# A nanobody against a nucleoside triphosphate pyrophosphatase

The starting design was a 122-residue nanobody that sat across a helical face and a neighbouring strand of its target, a nucleoside triphosphate pyrophosphatase. Every structure and binding outcome described here was computed rather than measured.

Target sequence: MTQIILASASASRSALLTGAAITHSKIPAHLDEDALKDEYLLRGHSPKSVAVRLAEAKALHVSATNPGLVLGGDQVLQLEKDLISKSHDMDEARVLLKRMSGQTHYLHAGMALAENGHLVWSHVETAEMTVRHLSDEFIDTYLAESGDKILSSVGCYQLENTGVHLFDAIRGDYFTVLGLPLLPLLAQLRNMKVITA

Starting design: EVQLVESGGGLVQPGRSLTLSCAASGFVSAYQAMGWYRQAPGKQRELVAAIGDEEIKYADSVKGRFTISRDNAKNSIYLQMNSLRPEDTALYYCALAQTGWLWDDPSSADYWGQGTQVTVSS

Here is the predicted structure of the unmutated complex.
Amino acid sequence: MTQIILASASASRSALLTGAAITHSKIPAHLDEDALKDEYLLRGHSPKSVAVRLAEAKALHVSATNPGLVLGGDQVLQLEKDLISKSHDMDEARVLLKRMSGQTHYLHAGMALAENGHLVWSHVETAEMTVRHLSDEFIDTYLAESGDKILSSVGCYQLENTGVHLFDAIRGDYFTVLGLPLLPLLAQLRNMKVITA
Amino acid sequence: EVQLVESGGGLVQPGRSLTLSCAASGFVSAYQAMGWYRQAPGKQRELVAAIGDEEIKYADSVKGRFTISRDNAKNSIYLQMNSLRPEDTALYYCALAQTGWLWDDPSSADYWGQGTQVTVSS
């Protein structure tokens, strides 16, 4: 049967596939993602486009030397016109949370499937994330209770645990927020007869 | 695998127009860069125009005369060539970059068509 390969070291994307009972192996894409992201941004690509292009690049890179159906993924955070990078420490996380307070930001989750070194599908989903007003006291408590693990997530939150306390509203799919839009992915896998329809 | 097939070349008089078409078989995402290169006899292949999802670039020699466009539903790009000059005589190639952009250096392209000849002559 078709071998599904996740072209990512992301534990969260792998966990989403496992929770959906999608058997897969993991082969990280050894790409200079920062260089690709910088090139895309320099040429005026939108944050949404960057998410898709990075997902495509990861899938193609792994698919060039590995037989099977390769899934690439990437997620970016857009605040206003800016693409926001992961915070390096808790001080940066505090600054970002203050900036996001009372504002809406966008999570763009890009996906691509490749086989035999060629793209066969790509897709992007966006979730609209409306942050409530956050007091300085709340931010201090949130960072202390959440711990350093939030630094691995762009936006310094994981919606599936303490991050839910940040929001007044979310418009979009839960799995998109978590970094892999399972619903459109599963629909495509059914269309390709990789899984039962 | 992507295959690119150009059409629309021919012999035209200076000052006239041509439209080139390039159809891609296989999957091409709306975000991958496609474009046109040309090669005159005895010269190096040069970028004419490139189109991505949100960016278009033209060579200086064709700005204002040529227009590139893209129809994702037909998996195709087009080159409208107006006010043609004898210097535009060349074999025109369609190209695709899988993950990067199409630059002046032809090695930036991952797939090529076979080319369509454009001859501008009295």

Residues are numbered sequentially along each chain, without an antibody numbering scheme. The binder's CDR1 loop reached from the target strand at Leu119 to Ser122 across to the helix bearing Arg53 and Glu56. CDR3 met the same helix and extended to target Tyr40 and Arg43, while binder Glu1 and Tyr111 lay against target His118. Each mutant was built from, and compared with, the best design so far, called the working design.

## 1. T99F

Binder Thr99, in CDR3, rested on target Ala57 and made backbone hydrogen bonds to Tyr40 and Arg53. T99F was predicted to weaken binding, and the starting design was retained. The mutant could not be placed reliably on the target. A phenyl ring may have been too bulky where the loop ran so close to the helices.

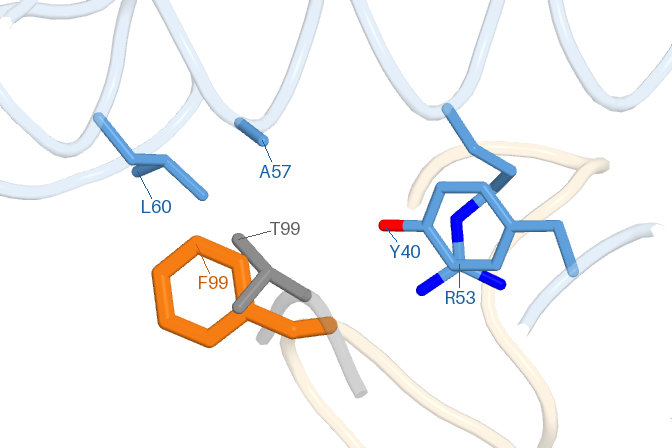
T99F near target Tyr40, Arg53, Ala57 and Leu60, with the old side chain gray, the new one orange and target residues blue. The close-ups each come from a single predicted structure, whose polar contacts are dashed; the text counts only contacts that most of the models share.

## 2. S29N+Q98L

Binder Ser29, in CDR1, hydrogen-bonded to target Glu56, and Gln98, in CDR3, lay against target Leu60. The predicted consequence of S29N+Q98L for complex formation was a large loss, and neither swap was kept. No dependable binding geometry emerged. The longer asparagine may have misplaced the bond to Glu56, and leucine lacked glutamine's polar tip, but their effects could not be separated.

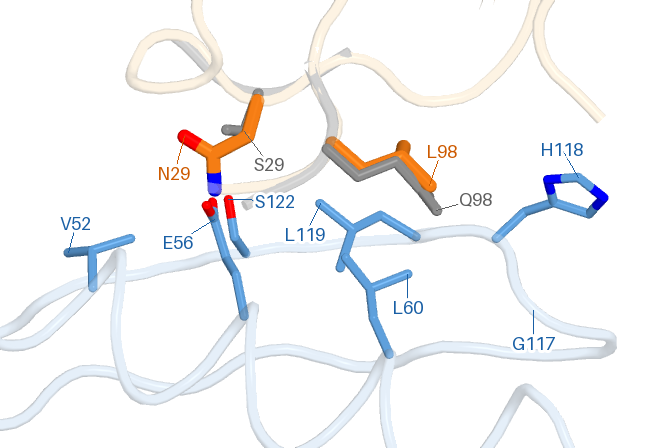
S29N+Q98L laid onto the earlier pose, near target Glu56, Leu60 and Gly117.

## 3. S29R+T99V

This mutant changed binder Ser29, the partner of target Glu56, and Thr99, which sat on target Ala57. In the predictions it fell far short of the working design and was set aside. Its position on the target was uncertain. Arginine complements glutamate in charge but may have been too long here, while valine kept threonine's shape without its hydroxyl. Either could have contributed.

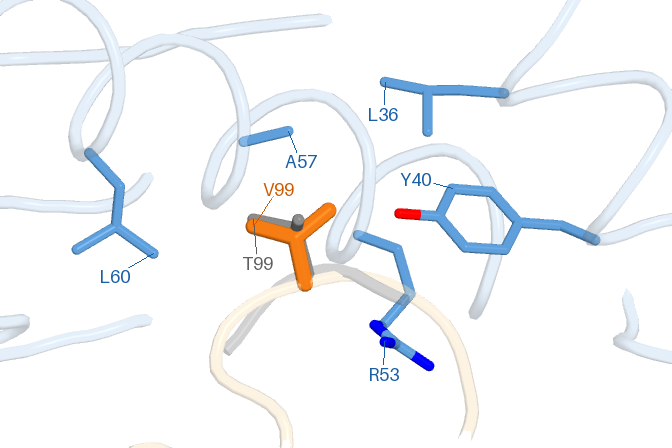
T99V laid onto the earlier pose, near target Tyr40, Arg53 and Ala57.

## 4. E55I+A97S

Binder Glu55, in CDR2, only grazed target Arg43, and Ala97, in CDR3, had no consistent contact with the target. E55I+A97S made the modelled binder far stickier, and this mutant became the working design.

Ile55 settled against the target loop at Gly44 and His45, while Ser97 still lacked a steady partner. Binder Gln98 also gained a hydrogen bond to the backbone of target Gly117, and binder Trp101 gained contact with target Tyr40. Isoleucine plausibly covered the loop without the cost of stripping water from a carboxylate. Serine might also have adjusted CDR3 from within, so the credit belonged to the pair.

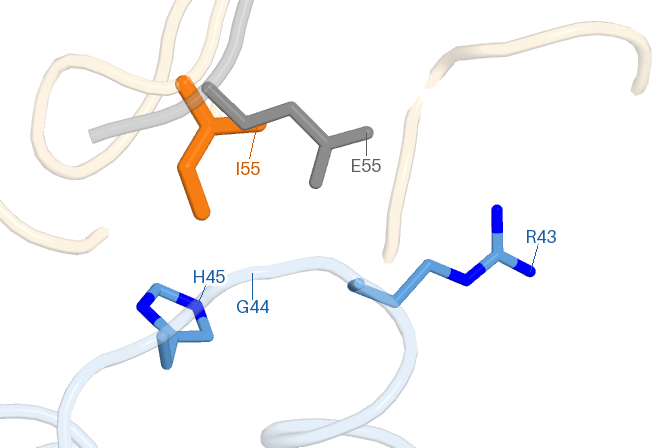
E55I beside target Arg43, Gly44 and His45.

## 5. S29G+W101L

Binder Ser29 bonded to target Glu56, while Trp101, in CDR3, spread over target Glu39, Tyr40, Arg43 and His45. S29G+W101L greatly weakened predicted binding and was dropped. No well-defined complex was found. Glycine removed a hydroxyl and may have loosened CDR1, while leucine probably could not cover the patch spanned by an indole ring. The share of each remained unknown.

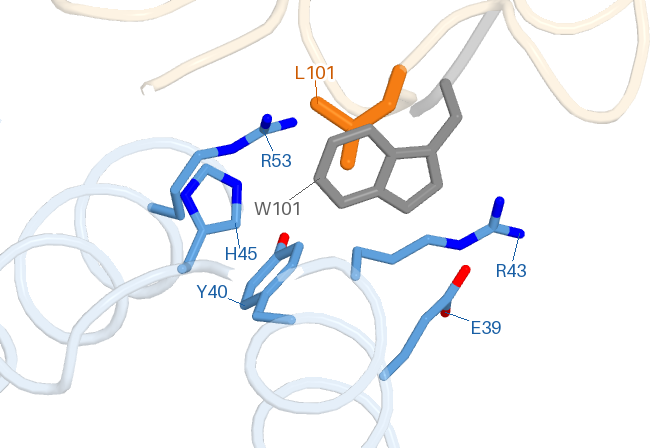
W101L laid onto the earlier pose, near target Glu39, Tyr40, Arg43 and His45.

## 6. Y31S

Binder Tyr31, in CDR1, lay across target Ser49, Val52 and Arg53, with a backbone hydrogen bond to Arg53. Y31S brought a loss in predicted complex formation, so tyrosine stayed.

Ser31 kept the backbone bond and the contact with Arg53, and added a hydrogen bond to target Glu56. Binder Gln98 and Trp101 gained bonds to the target's Leu119 backbone and His45, respectively. Contact with Ser49 and Val52 disappeared, however, suggesting that the surface buried by the ring was worth more than the added polar bonds.

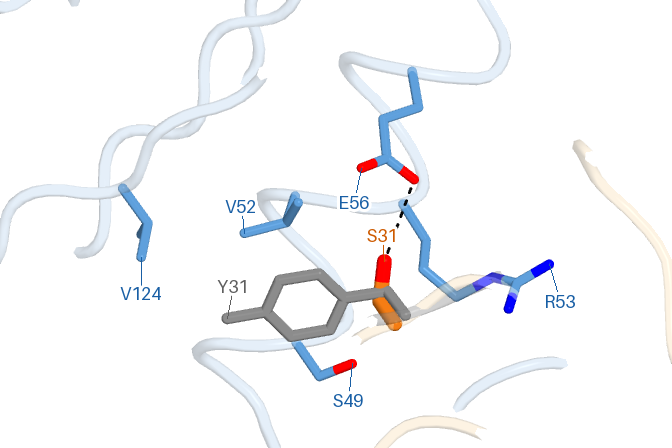
Y31S beside target Ser49, Val52, Arg53 and Glu56.

## 7. S29G+Y31A

Binder Ser29 and Tyr31 addressed the same target helix, one at Glu56 and the other at Ser49, Val52 and Arg53. When modelled, S29G+Y31A underperformed the working design by a wide margin and was discarded. It had no reliable placement. Losing the serine hydroxyl and the aromatic ring together probably left CDR1 little hold on this helix.

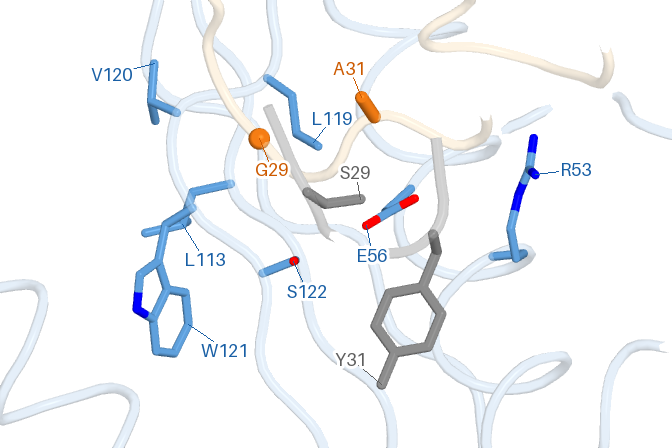
S29G+Y31A laid onto the earlier pose, near target Arg53, Glu56 and Leu119.

## 8. F27Q+G100Y

Binder Phe27, in CDR1, covered target Leu119, Val120, Trp121 and Ser122, while Gly100, in CDR3, lightly touched target Arg53. F27Q+G100Y rendered the binder far less sticky in the predictions and was not carried forward. The new contacts could not be assigned. Glutamine may have been a poor substitute for a nonpolar ring, tyrosine may have crowded the loop, or both.

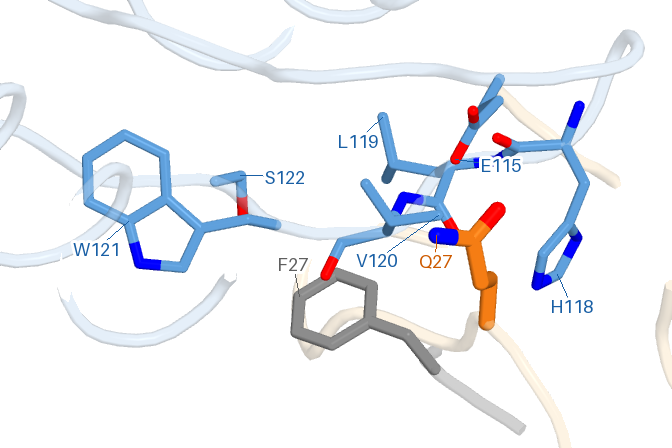
F27Q laid onto the earlier pose, along target Leu119, Val120, Trp121 and Ser122.

## 9. I55Y

Binder Ile55 rested against target Gly44 and His45. I55Y was predicted to weaken binding, and isoleucine remained. Tyr55 still met His45 but lost Gly44. A compact, branched side chain apparently fitted this loop better than a long, flat ring.

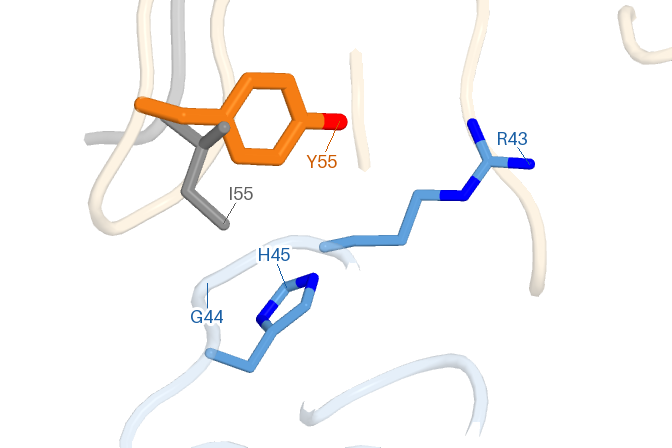
I55Y beside target Arg43, Gly44 and His45.

## 10. Q32K+W103T

Binder Gln32, in CDR1, leaned on target Leu119, and Trp103, in CDR3, just brushed target Arg43. For computed complex formation, Q32K+W103T meant a large loss, and the working design stood. No trustworthy pose resulted. Lysine may have brought an unwelcome positive charge near target Leu119 and Arg53, or the tryptophan may have helped shape CDR3. Neither swap was tested alone.

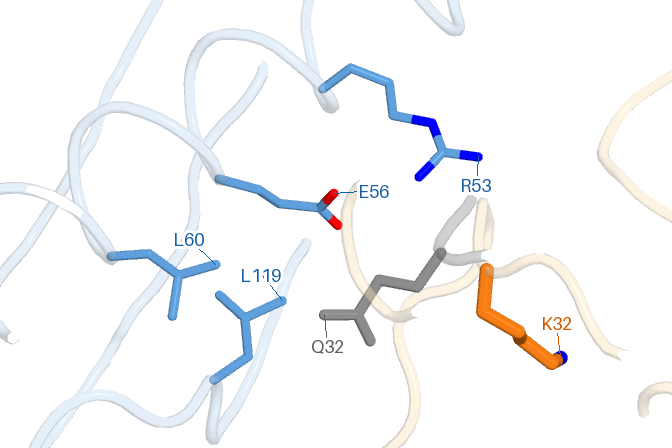
Q32K near target Arg53, Glu56, Leu60 and Leu119.

## 11. F27M

Here binder Phe27, which lay along target Leu119 to Ser122, was changed alone. F27M performed far below the working design in the predictions and was rejected. The mutant found no settled orientation. Since methionine is also nonpolar, hydrophobicity alone seemed insufficient, and the strand probably favored the broad, rigid face of a ring.

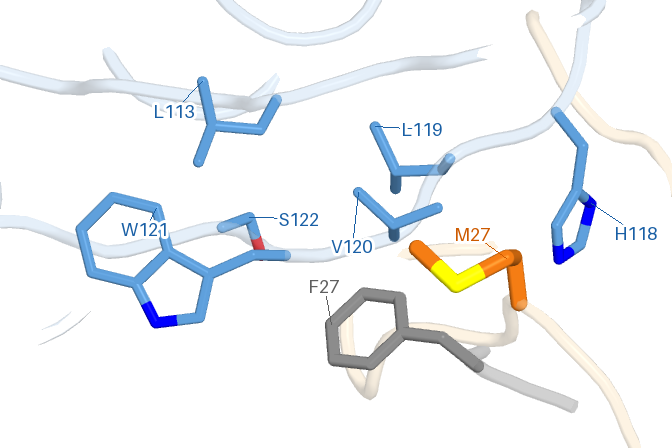
F27M laid onto the earlier pose, along target Leu119, Val120, Trp121 and Ser122.

## 12. Q98L

Binder Gln98 touched target Leu60 and hydrogen-bonded to the backbone of Gly117. Q98L left the modelled binder less sticky, so glutamine was kept. Leu98 made only glancing contact with target Arg53, Leu60 and Gly117, although binder Glu1 gained a backbone hydrogen bond to target His118. The likely cost was the amide's bond to Gly117, which leucine could neither form nor offset with closer packing.

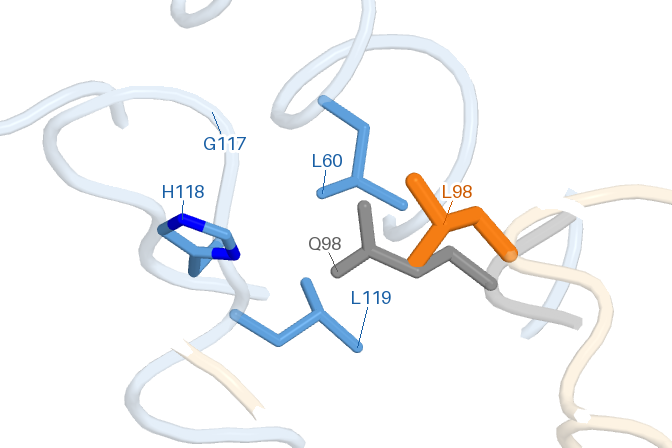
Q98L beside target Leu60, Gly117, His118 and Leu119.

## 13. F27V+A33D

Binder Phe27 covered the target strand, whereas Ala33, also in CDR1, made no lasting target contact. F27V+A33D sharply weakened predicted binding, and both swaps were abandoned. The bound arrangement was unresolved. The result agreed with the other replacements of Phe27, since valine offers much less surface, but the charge of Asp33 might also have disturbed the binder.

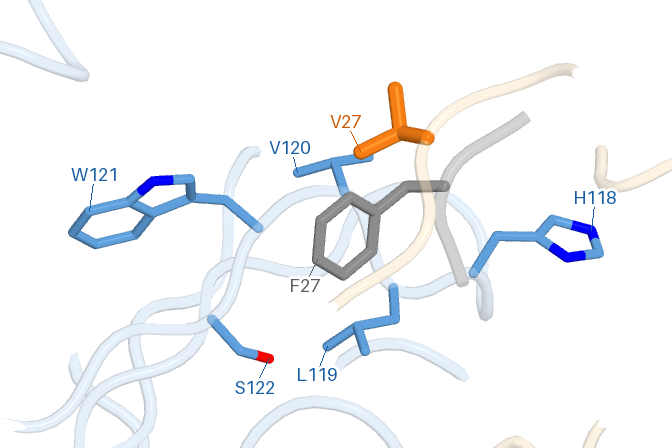
F27V along target His118, Leu119, Val120, Trp121 and Ser122.

## 14. Y31N

This swap replaced binder Tyr31, whose contacts spanned target Ser49, Val52 and Arg53. The predicted effect of Y31N on complex formation was a large loss, and tyrosine again stayed. No pose was secure enough to interpret. Removing the ring probably contributed, but the contacts did not explain why asparagine fared worse than the smaller serine.

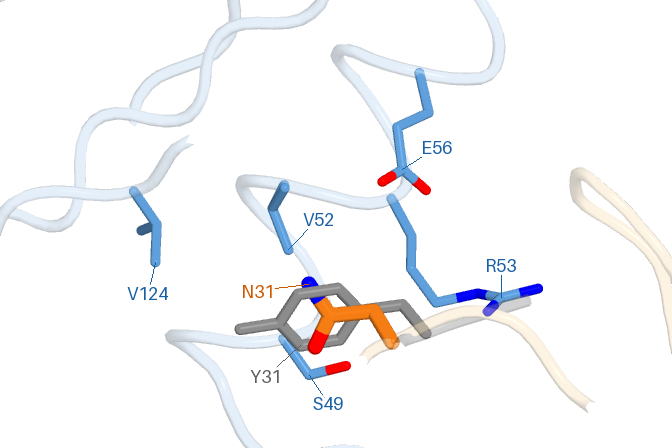
Y31N beside target Ser49, Val52, Arg53 and Glu56.

## 15. A33I

Binder Ala33 had no steady partner on the target. When modelled, A33I outperformed the working design and replaced it. Ile33 only skimmed target Arg53, too little contact to explain the gain by itself. The larger nonpolar side chain may have filled space and supported the neighbouring loops.

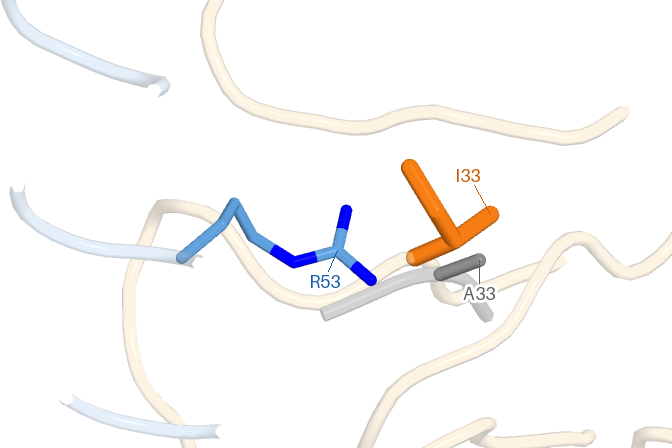
A33I beside target Arg53.

## The resulting design

The best design overall carried A33I+E55I+A97S. It was predicted to bind far better than the start, with a confidently modelled interface.

Final design: EVQLVESGGGLVQPGRSLTLSCAASGFVSAYQIMGWYRQAPGKQRELVAAIGDEIIKYADSVKGRFTISRDNAKNSIYLQMNSLRPEDTALYYCALSQTGWLWDDPSSADYWGQGTQVTVSS

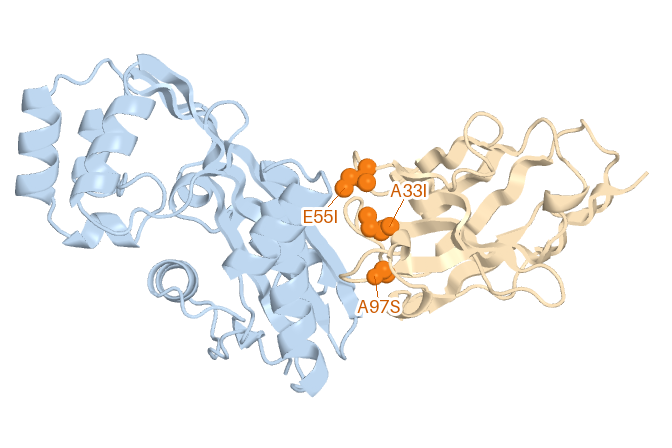
The whole final complex, with the target pale blue, the binder pale orange and the side chains changed by A33I+E55I+A97S as orange spheres.

## What this target wants from a binder

The predictions favored two aromatic anchors in the binder's CDR1: Phe27 on the target strand from Leu119 to Ser122, and Tyr31 on the helix at Ser49, Val52 and Arg53. In CDR3 they favored glutamine at 98, able to bond to the backbone of target Gly117, and a compact threonine at 99, close to target Ala57. Isoleucine suited binder position 55, against target Gly44 and His45, and position 33, where its role may have been indirect.

The evidence was less direct for binder Ser29, Gln32, Ser97, Gly100, Trp101 and Trp103, whose positions changed only in paired swaps. Among these, the final model supported a small hydrogen-bond donor at 29 for target Glu56 and a broad ring at 101 over target Glu39, Tyr40, Arg43 and His45. It also showed untested polar links, from binder Glu54 to target Ser46 and Ser49, from binder Tyr111 to target His118, and a salt bridge from binder Asp104 to target Arg43.

The predictions disfavored removing either CDR1 ring, introducing a bulky ring at 55 or 99, and trading the amide at 98 for a hydrocarbon. Added hydrogen bonds did not make up for lost aromatic packing.